# Fitting a minibinder to an acidic, loop-rich site

The binding site on this DUF1871 family protein from Acidobacteriaceae mixes two kinds of chemistry. Greasy side chains, including tryptophan, isoleucine and methionine, lie among aspartates and glutamates, mostly on loops. A binder has to cover the hydrophobic surface while accommodating charged groups that are costly to pull out of water.

Target sequence: MDIRYPVMPKEESREVRRAIRKIFIEVWDPIGVMADPEWPRDEYDSYIGEVFELLVSNASTEELMDYLFEVVNERMGMSPPHGREDMKSTAEALKQLVVI

Starting minibinder, 94 residues: SKEMEELFSKIEEALKSPEIRQKFLNAYGETKKENKGKGKTEEELLLLFVKKGLNILIKEGKVKEEEAENMLNSPKRSGYLQRFMYLFLQAMKQ

Co-folded model of the target and the binder:
Amino acid sequence: MDIRYPVMPKEESREVRRAIRKIFIEVWDPIGVMADPEWPRDEYDSYIGEVFELLVSNASTEELMDYLFEVVNERMGMSPPHGREDMKSTAEALKQLVVI
Amino acid sequence: SKEMEELFSKIEEALKSPEIRQKFLNAYGETKKENKGKGKTEEELLLLFVKKGLNILIKEGKVKEEEAENMLNSPKRSGYLQRFMYLFLQAMKQ
């Protein structure tokens, strides 16, 4: 358990999760479908929970990149064309989120 | 799996045809139009589109019904549907 980051209140957790969704839509979007505003905004919601836990536990940018690439490679089978380094901008954006 | 990689290779090759791309584009538009305002989840909407796309490929002789059923019945279906969408969107950039 990460002593530096005690259990986050429910309302703040929702705000962080919404921010993660926004980053997934605006920065990550490995499928490319988020460019269509008529497509559901919850396309990547199943991956928010693990990213949230990684952020609360103060995971490094590299650990975030590993998870994001695991999703792209193992769940989606899209490596190629995506490589691990393609996850860097998303991981960096996620690390900027305040989880205190 | 090796079987699914072969299927996706067939799908990607089929989408090099402008005629098939147009049929896919029409199917994409119809999927959104037919389900607008009905509260469909992203997974439900994606599944409906992919089924239309697979039917196009079967009618064109590019994919076998068995291959489509294997994808749709797979425990890894969710990822395969997302990959299908990716290939469609890449093809539309041509």

All structures and effects on binding here are computed predictions, not measurements.

Three binder helices meet the target. On helix 2, Tyr28 and Lys32 face the acidic loop around target Asp36. On helix 3, Glu42, Leu45 and Leu46 line the target stretch from Trp39 to Glu43. On helix 5, Gln82, Arg83, Met85, Tyr86 and Leu89 cover the patch around target Ile31 and Met78.

Each variant is built on, and compared with, the reference: the best design so far, initially the starting sequence.

## 1. E42D/R83W

Following E42D/R83W, the complex shows greatly impaired predicted binding. In the reference, binder Glu42 rests against target Pro40, Asp42 and Glu43, while binder Arg83 hydrogen-bonds to the backbone of target Gly77. The swaps shorten the acid and replace a flexible cation with a large ring. The variant cannot be placed reliably, and neither swap can be blamed alone.

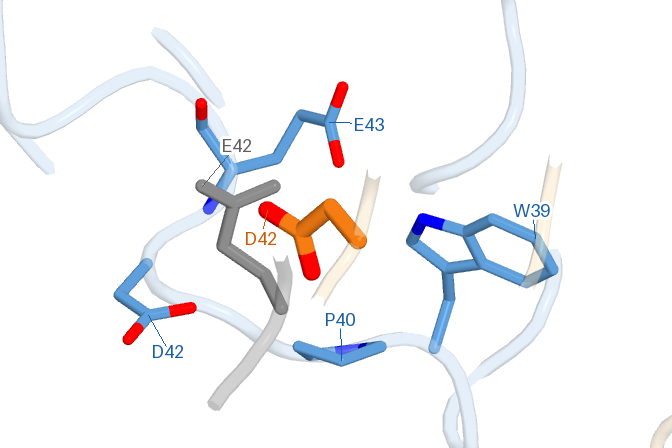
E42D beside target Trp39, Pro40, Asp42 and Glu43, with the old side chain gray, the new one orange and target residues blue. These views use one predicted model apiece and draw its polar contacts as dashes; the text follows the consensus of the predictions, so the two can differ.

## 2. R83Y

Here is the call for R83Y: predicted binding is down. Binder Arg83 lies along target Gly77 and Met78. A rigid aromatic ring may follow that loop less easily than arginine does, though the variant's position is too uncertain to confirm this.

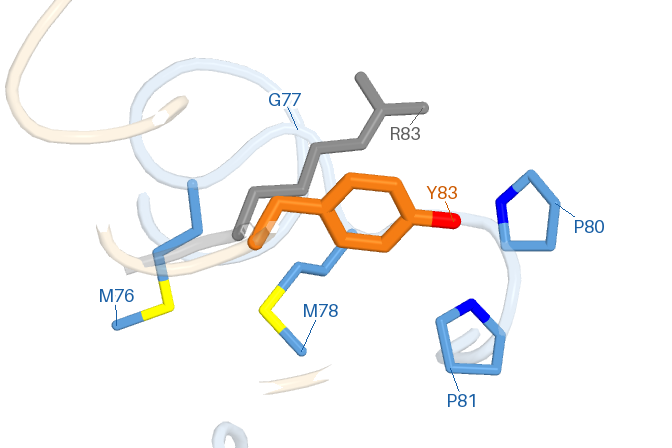
R83Y beside target Met76, Gly77 and Met78.

## 3. Y86I

The Y86I variant, set against the reference, is predicted to be a much weaker binder. Binder Tyr86 spans target Ile31, Met78 and Pro81. Isoleucine is hydrophobic too, but probably lacks the reach and flat face to cover them. No dependable structure shows its contacts.

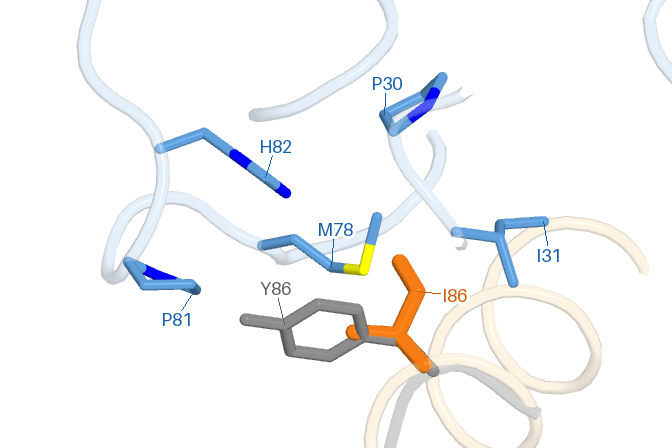
Y86I overlaid on the reference pose, near target Ile31, Met78 and Pro81.

## 4. G79W

With G79W, modelled binding is severely impaired. Gly79, on binder helix 5, only grazes target Arg75 and Met76. There may be no room there for the largest side chain, but without a trustworthy model of the complex, crowding remains an inference.

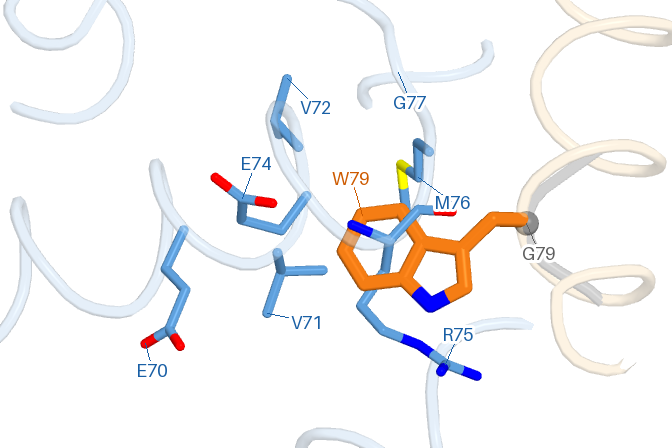
G79W overlaid on the reference pose, near target Arg75, Met76 and Gly77.

## 5. Y86V

For Y86V, computed binding is sharply down. Valine is even shorter than isoleucine, and again no clear bound arrangement emerges. Both results suggest that a small branched side chain cannot replace the binder's ring across target Ile31, Met78 and Pro81.

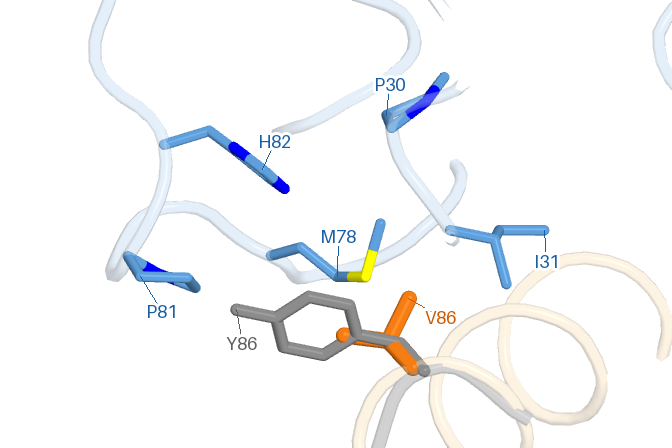
Y86V overlaid on the reference pose, near target Ile31, Met78 and Pro81.

## 6. Y28R

The Y28R variant is expected to bind far more weakly than the reference. Binder Tyr28 hydrogen-bonds to target Asp36 and leans on target Trp39. Arginine could in principle pair with the acid, but its placement is unresolved. The combination of ring and hydroxyl may matter more here than positive charge.

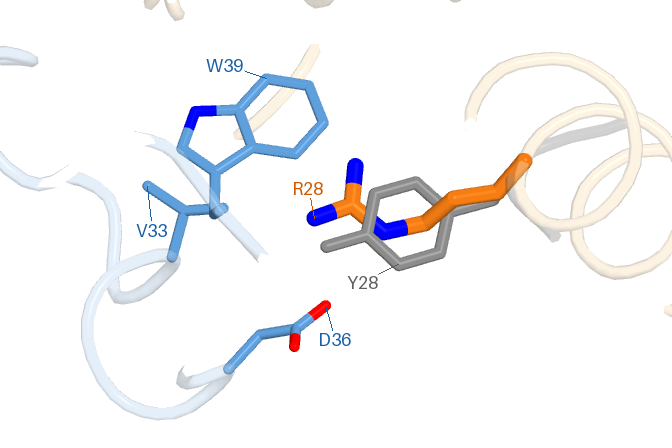
Y28R overlaid on the reference pose, near target Val33, Asp36 and Trp39.

## 7. K32E/Q82I

Following K32E/Q82I, predicted binding is greatly impaired. Binder Lys32 forms salt bridges with target Asp36 and Glu38, which a glutamate would probably repel. Binder Gln82 hydrogen-bonds to target Glu43 and Tyr47, which isoleucine's side chain cannot do. Either swap could explain the drop, and the new contacts are unknown.

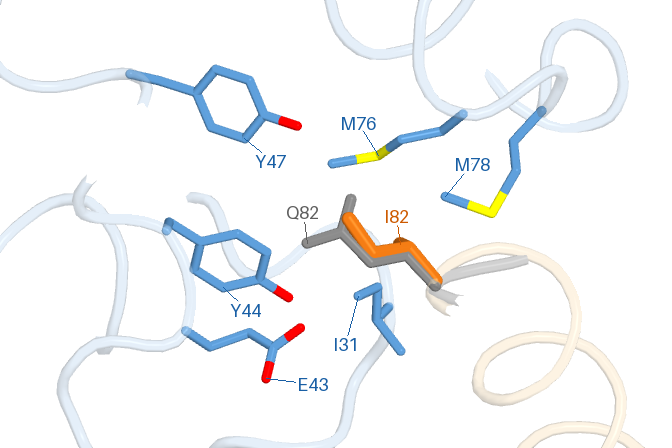
Q82I overlaid on the reference pose, near target Ile31, Glu43, Tyr47 and Met76.

## 8. K32Y/E42N

The call for K32Y/E42N is that modelled binding is far down. Asparagine at binder position 42 removes a negative charge beside target Glu43, but tyrosine at 32 gives up the salt bridges to target Asp36 and Glu38. That loss may outweigh any relief, although the swaps are not separated and the complex is poorly defined.

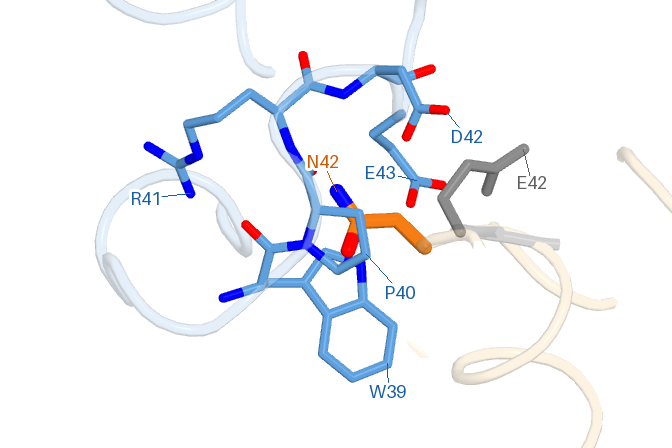
E42N overlaid on the reference pose, near target Pro40, Asp42 and Glu43.

## 9. Q82V

Against the reference, Q82V is a much weaker predicted binder. Binder Gln82 sits against target Ile31 and Met76 while its amide reaches target Glu43 and Tyr47. Valine has neither the length nor the polar tip. Its contacts cannot be read reliably, but this lone swap suggests that glutamine matters in its own right.

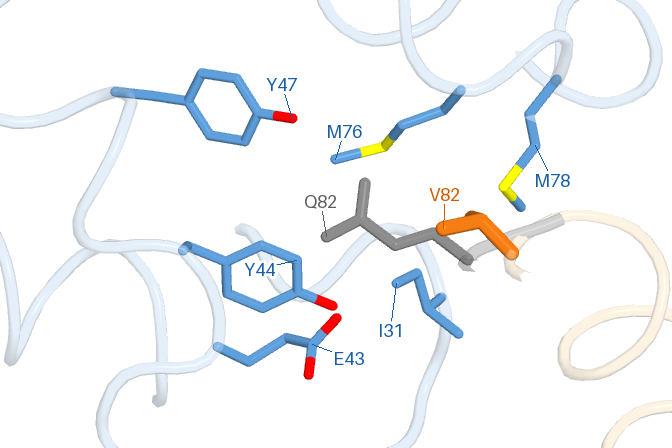
Q82V among target Ile31, Glu43, Tyr47 and Met76.

## 10. L46A

Following L46A, the complex shows greatly improved predicted binding. Binder Ala46 touches target Trp39, as leucine did, and the contact changes appear elsewhere. The backbone of binder Glu42 gains a hydrogen bond to target Asp42, and binder Gln82 gains one to the backbone of target Glu43. Binder Arg83 trades target Met78 for Met76.

The smaller side chain may let the binder settle more closely. L46A is carried into the reference.

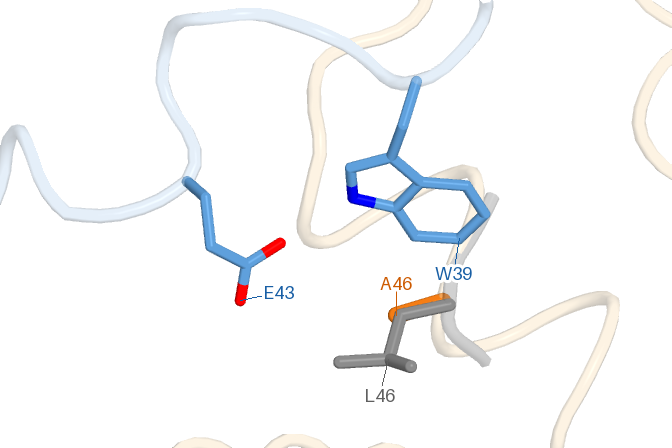
L46A beside target Trp39 and Glu43.

## 11. G29E/S78L

Here is the call for G29E/S78L: computed binding is strongly up. Neither original binder residue has a steady target contact. Now Leu78, on helix 5, brushes target Ser46 and Tyr47, while Glu29, on helix 2, sits near the like charge of target Glu38.

These contacts hardly explain the gain. Both new residues favor helices more than those they replace, so they may steady the binder, but neither can be credited alone. Both join the reference.

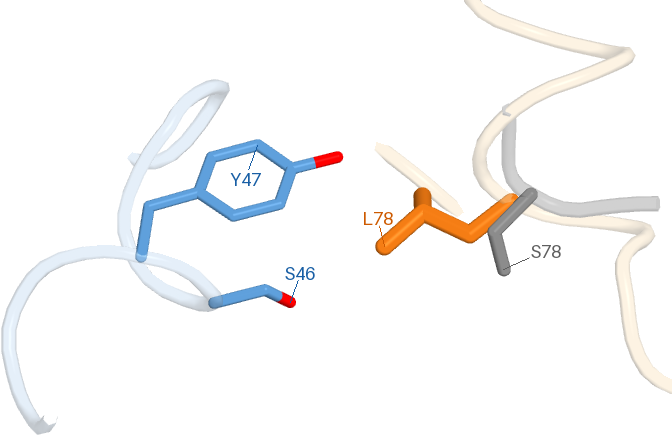
S78L beside target Ser46 and Tyr47.

## 12. E42S

The E42S variant is predicted to be a stronger binder than the reference. Binder Glu42 held a negative charge close to target Glu43. Serine removes it, keeps the existing backbone hydrogen bond to target Asp42, and adds hydrogen bonds to target Trp39 and Asp42 and to the backbone of target Pro40 and Glu43.

A small neutral hydroxyl seems well suited to this acidic loop. E42S is kept.

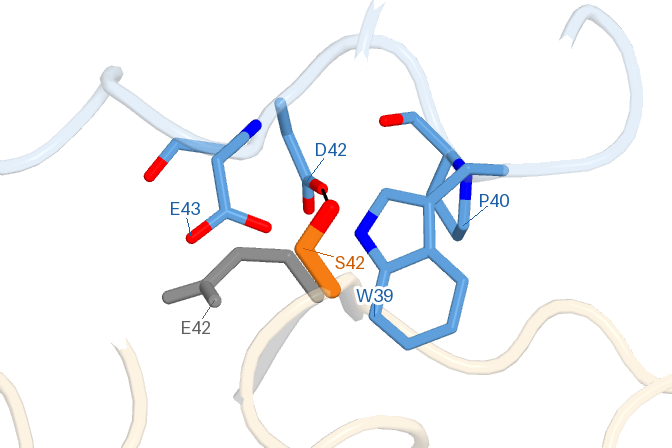
E42S among target Trp39, Pro40, Asp42 and Glu43.

## 13. A46W

With A46W, modelled binding is heavily impaired. Where binder Ala46 touched only target Trp39, tryptophan also reaches target Val33 and hydrogen-bonds to target Glu43. Binder Ser42 gains a bond to that glutamate too. The added contacts do not explain the loss, but, as with leucine, bulk here may hinder close seating.

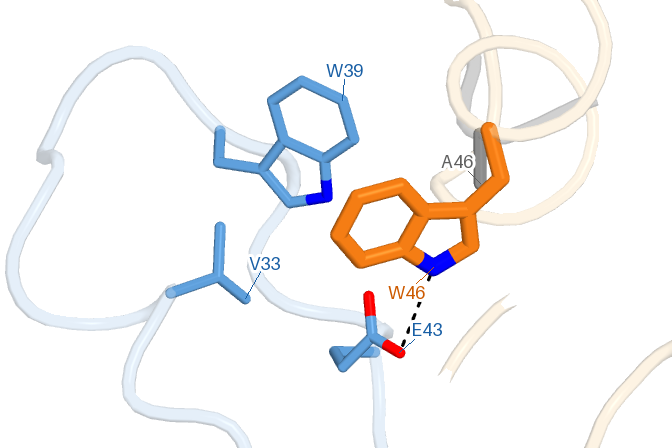
A46W beside target Val33, Trp39 and Glu43.

## 14. R83M/M85I

For R83M/M85I, predicted binding is essentially flat. Binder Ile85 covers target Ile31, Val33 and Trp39, as methionine did. Binder Met83 only skims target Met76, Gly77 and Met78, a looser contact than arginine's. The pair is tolerated but not carried forward.

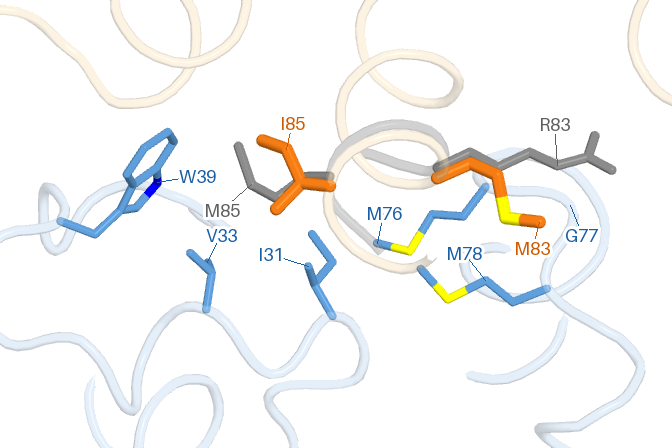
R83M/M85I with target Ile31, Val33, Trp39 and Met76 through Met78.

## 15. R83L

The R83L variant is computed to bind about as well as the reference. Binder Arg83 rests on target Met76 and Gly77, whereas leucine makes only glancing contact with that stretch. The positive charge appears dispensable in this background. The reference keeps arginine.

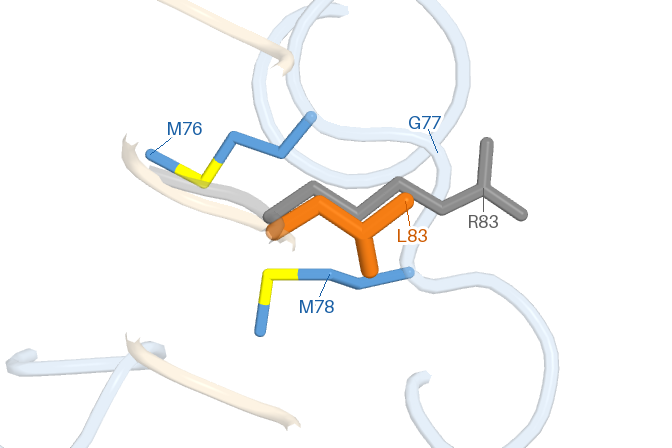
R83L beside target Met76, Gly77 and Met78.

## 16. A46E

Following A46E, predicted binding is roughly unchanged. Binder Glu46 keeps alanine's contact with target Trp39 and brings a like charge near target Glu43. Size alone therefore does not govern this position: a flexible polar chain may turn toward water in a way that leucine and tryptophan do not. Alanine stays.

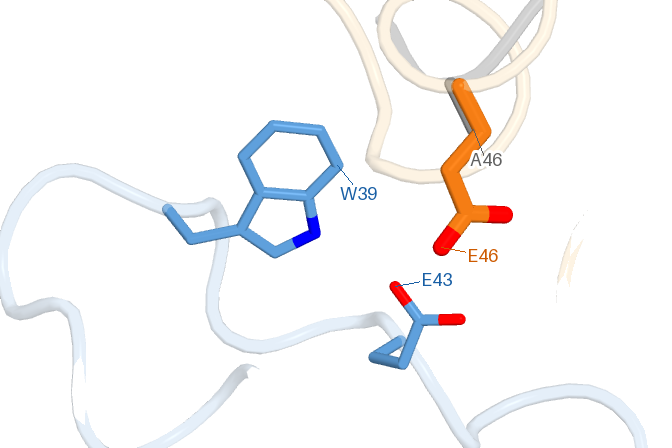
A46E beside target Trp39 and Glu43.

## 17. V50R

The call for V50R is that modelled binding is about level. Neither valine nor arginine at this spot on binder helix 3 steadily touches the target. Binder Ser42 loses its bond to the backbone of target Glu43, and binder Ala46 loses contact with target Trp39, at no evident cost. The swap is not kept.

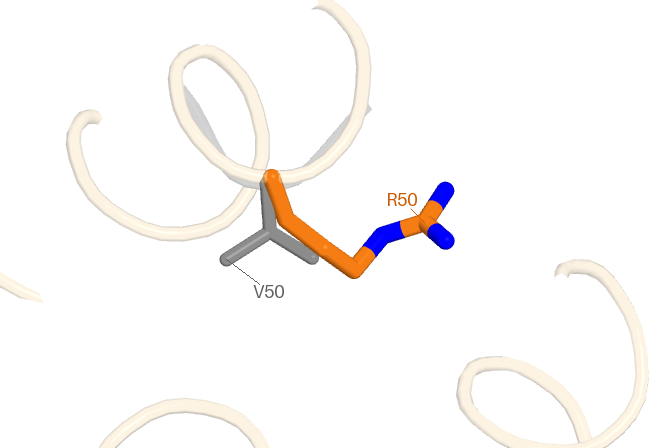
V50R, with no target residue close enough to draw.

## 18. A46I/R83K

Set against the reference, A46I/R83K is a weaker predicted binder. Binder Ile46 still touches target Trp39. Binder Lys83 keeps arginine's contacts, adds target Met78 and hydrogen-bonds to the backbone of target Gly77. Nothing in these contacts accounts for the decline. Hydrophobic bulk at binder position 46 would fit the earlier results, but neither swap is isolated.

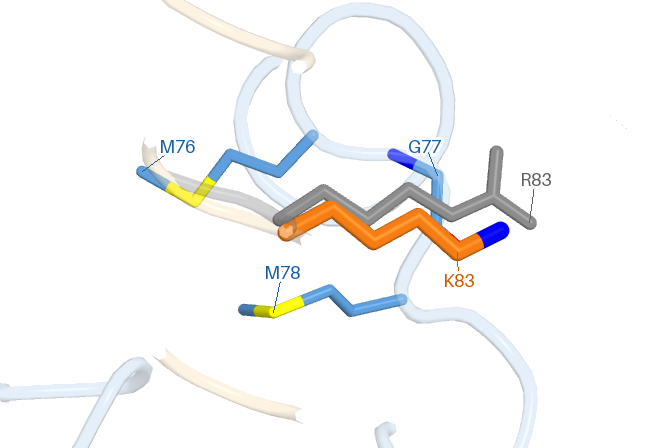
R83K beside target Met76, Gly77 and Met78.

## What this target wants

The best design is variant 12, which carries G29E/E42S/L46A/S78L. It has a confidently modelled interface and is predicted to bind far better than the start.

Final sequence: SKEMEELFSKIEEALKSPEIRQKFLNAYEETKKENKGKGKTSEELALLFVKKGLNILIKEGKVKEEEAENMLNSPKRLGYLQRFMYLFLQAMKQ

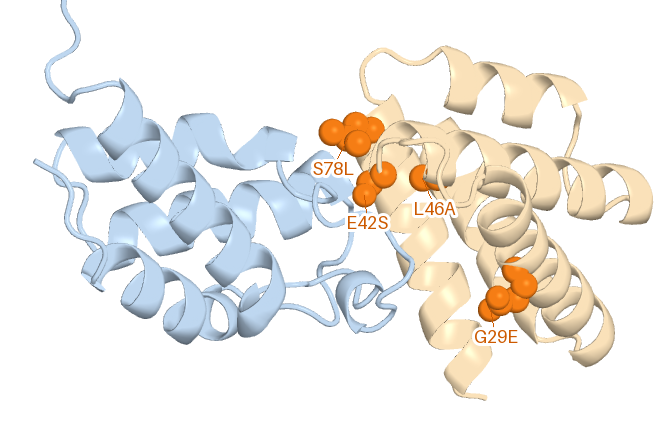
The final complex, with the target pale blue, the binder pale orange and the side chains changed from the start as orange spheres.

On binder helix 2, the predictions favor Tyr28, with a hydroxyl for target Asp36 and a ring for target Trp39. They also favor keeping the positive Lys32 opposite target Asp36 and Glu38, although it is changed only in paired swaps.

On binder helix 3, they favor a small hydrogen-bonding serine at 42 and alanine at 46, where glutamate is also tolerated.

On binder helix 5, they favor the long polar Gln82 for target Glu43 and Tyr47, and the aromatic Tyr86 over target Ile31, Met78 and Pro81. Position 83 accepts arginine or leucine, and also methionine when paired with isoleucine at 85. Binder Leu45 and Leu89 supply hydrophobic contacts but are never varied, while Glu29 and Leu78 are favored as a pair.

The predictions argue against short branched side chains at binder positions 82 and 86, arginine at 28, tryptophan at 79, an aromatic ring at 83 and bulky hydrophobic residues at 46, even when they add contacts.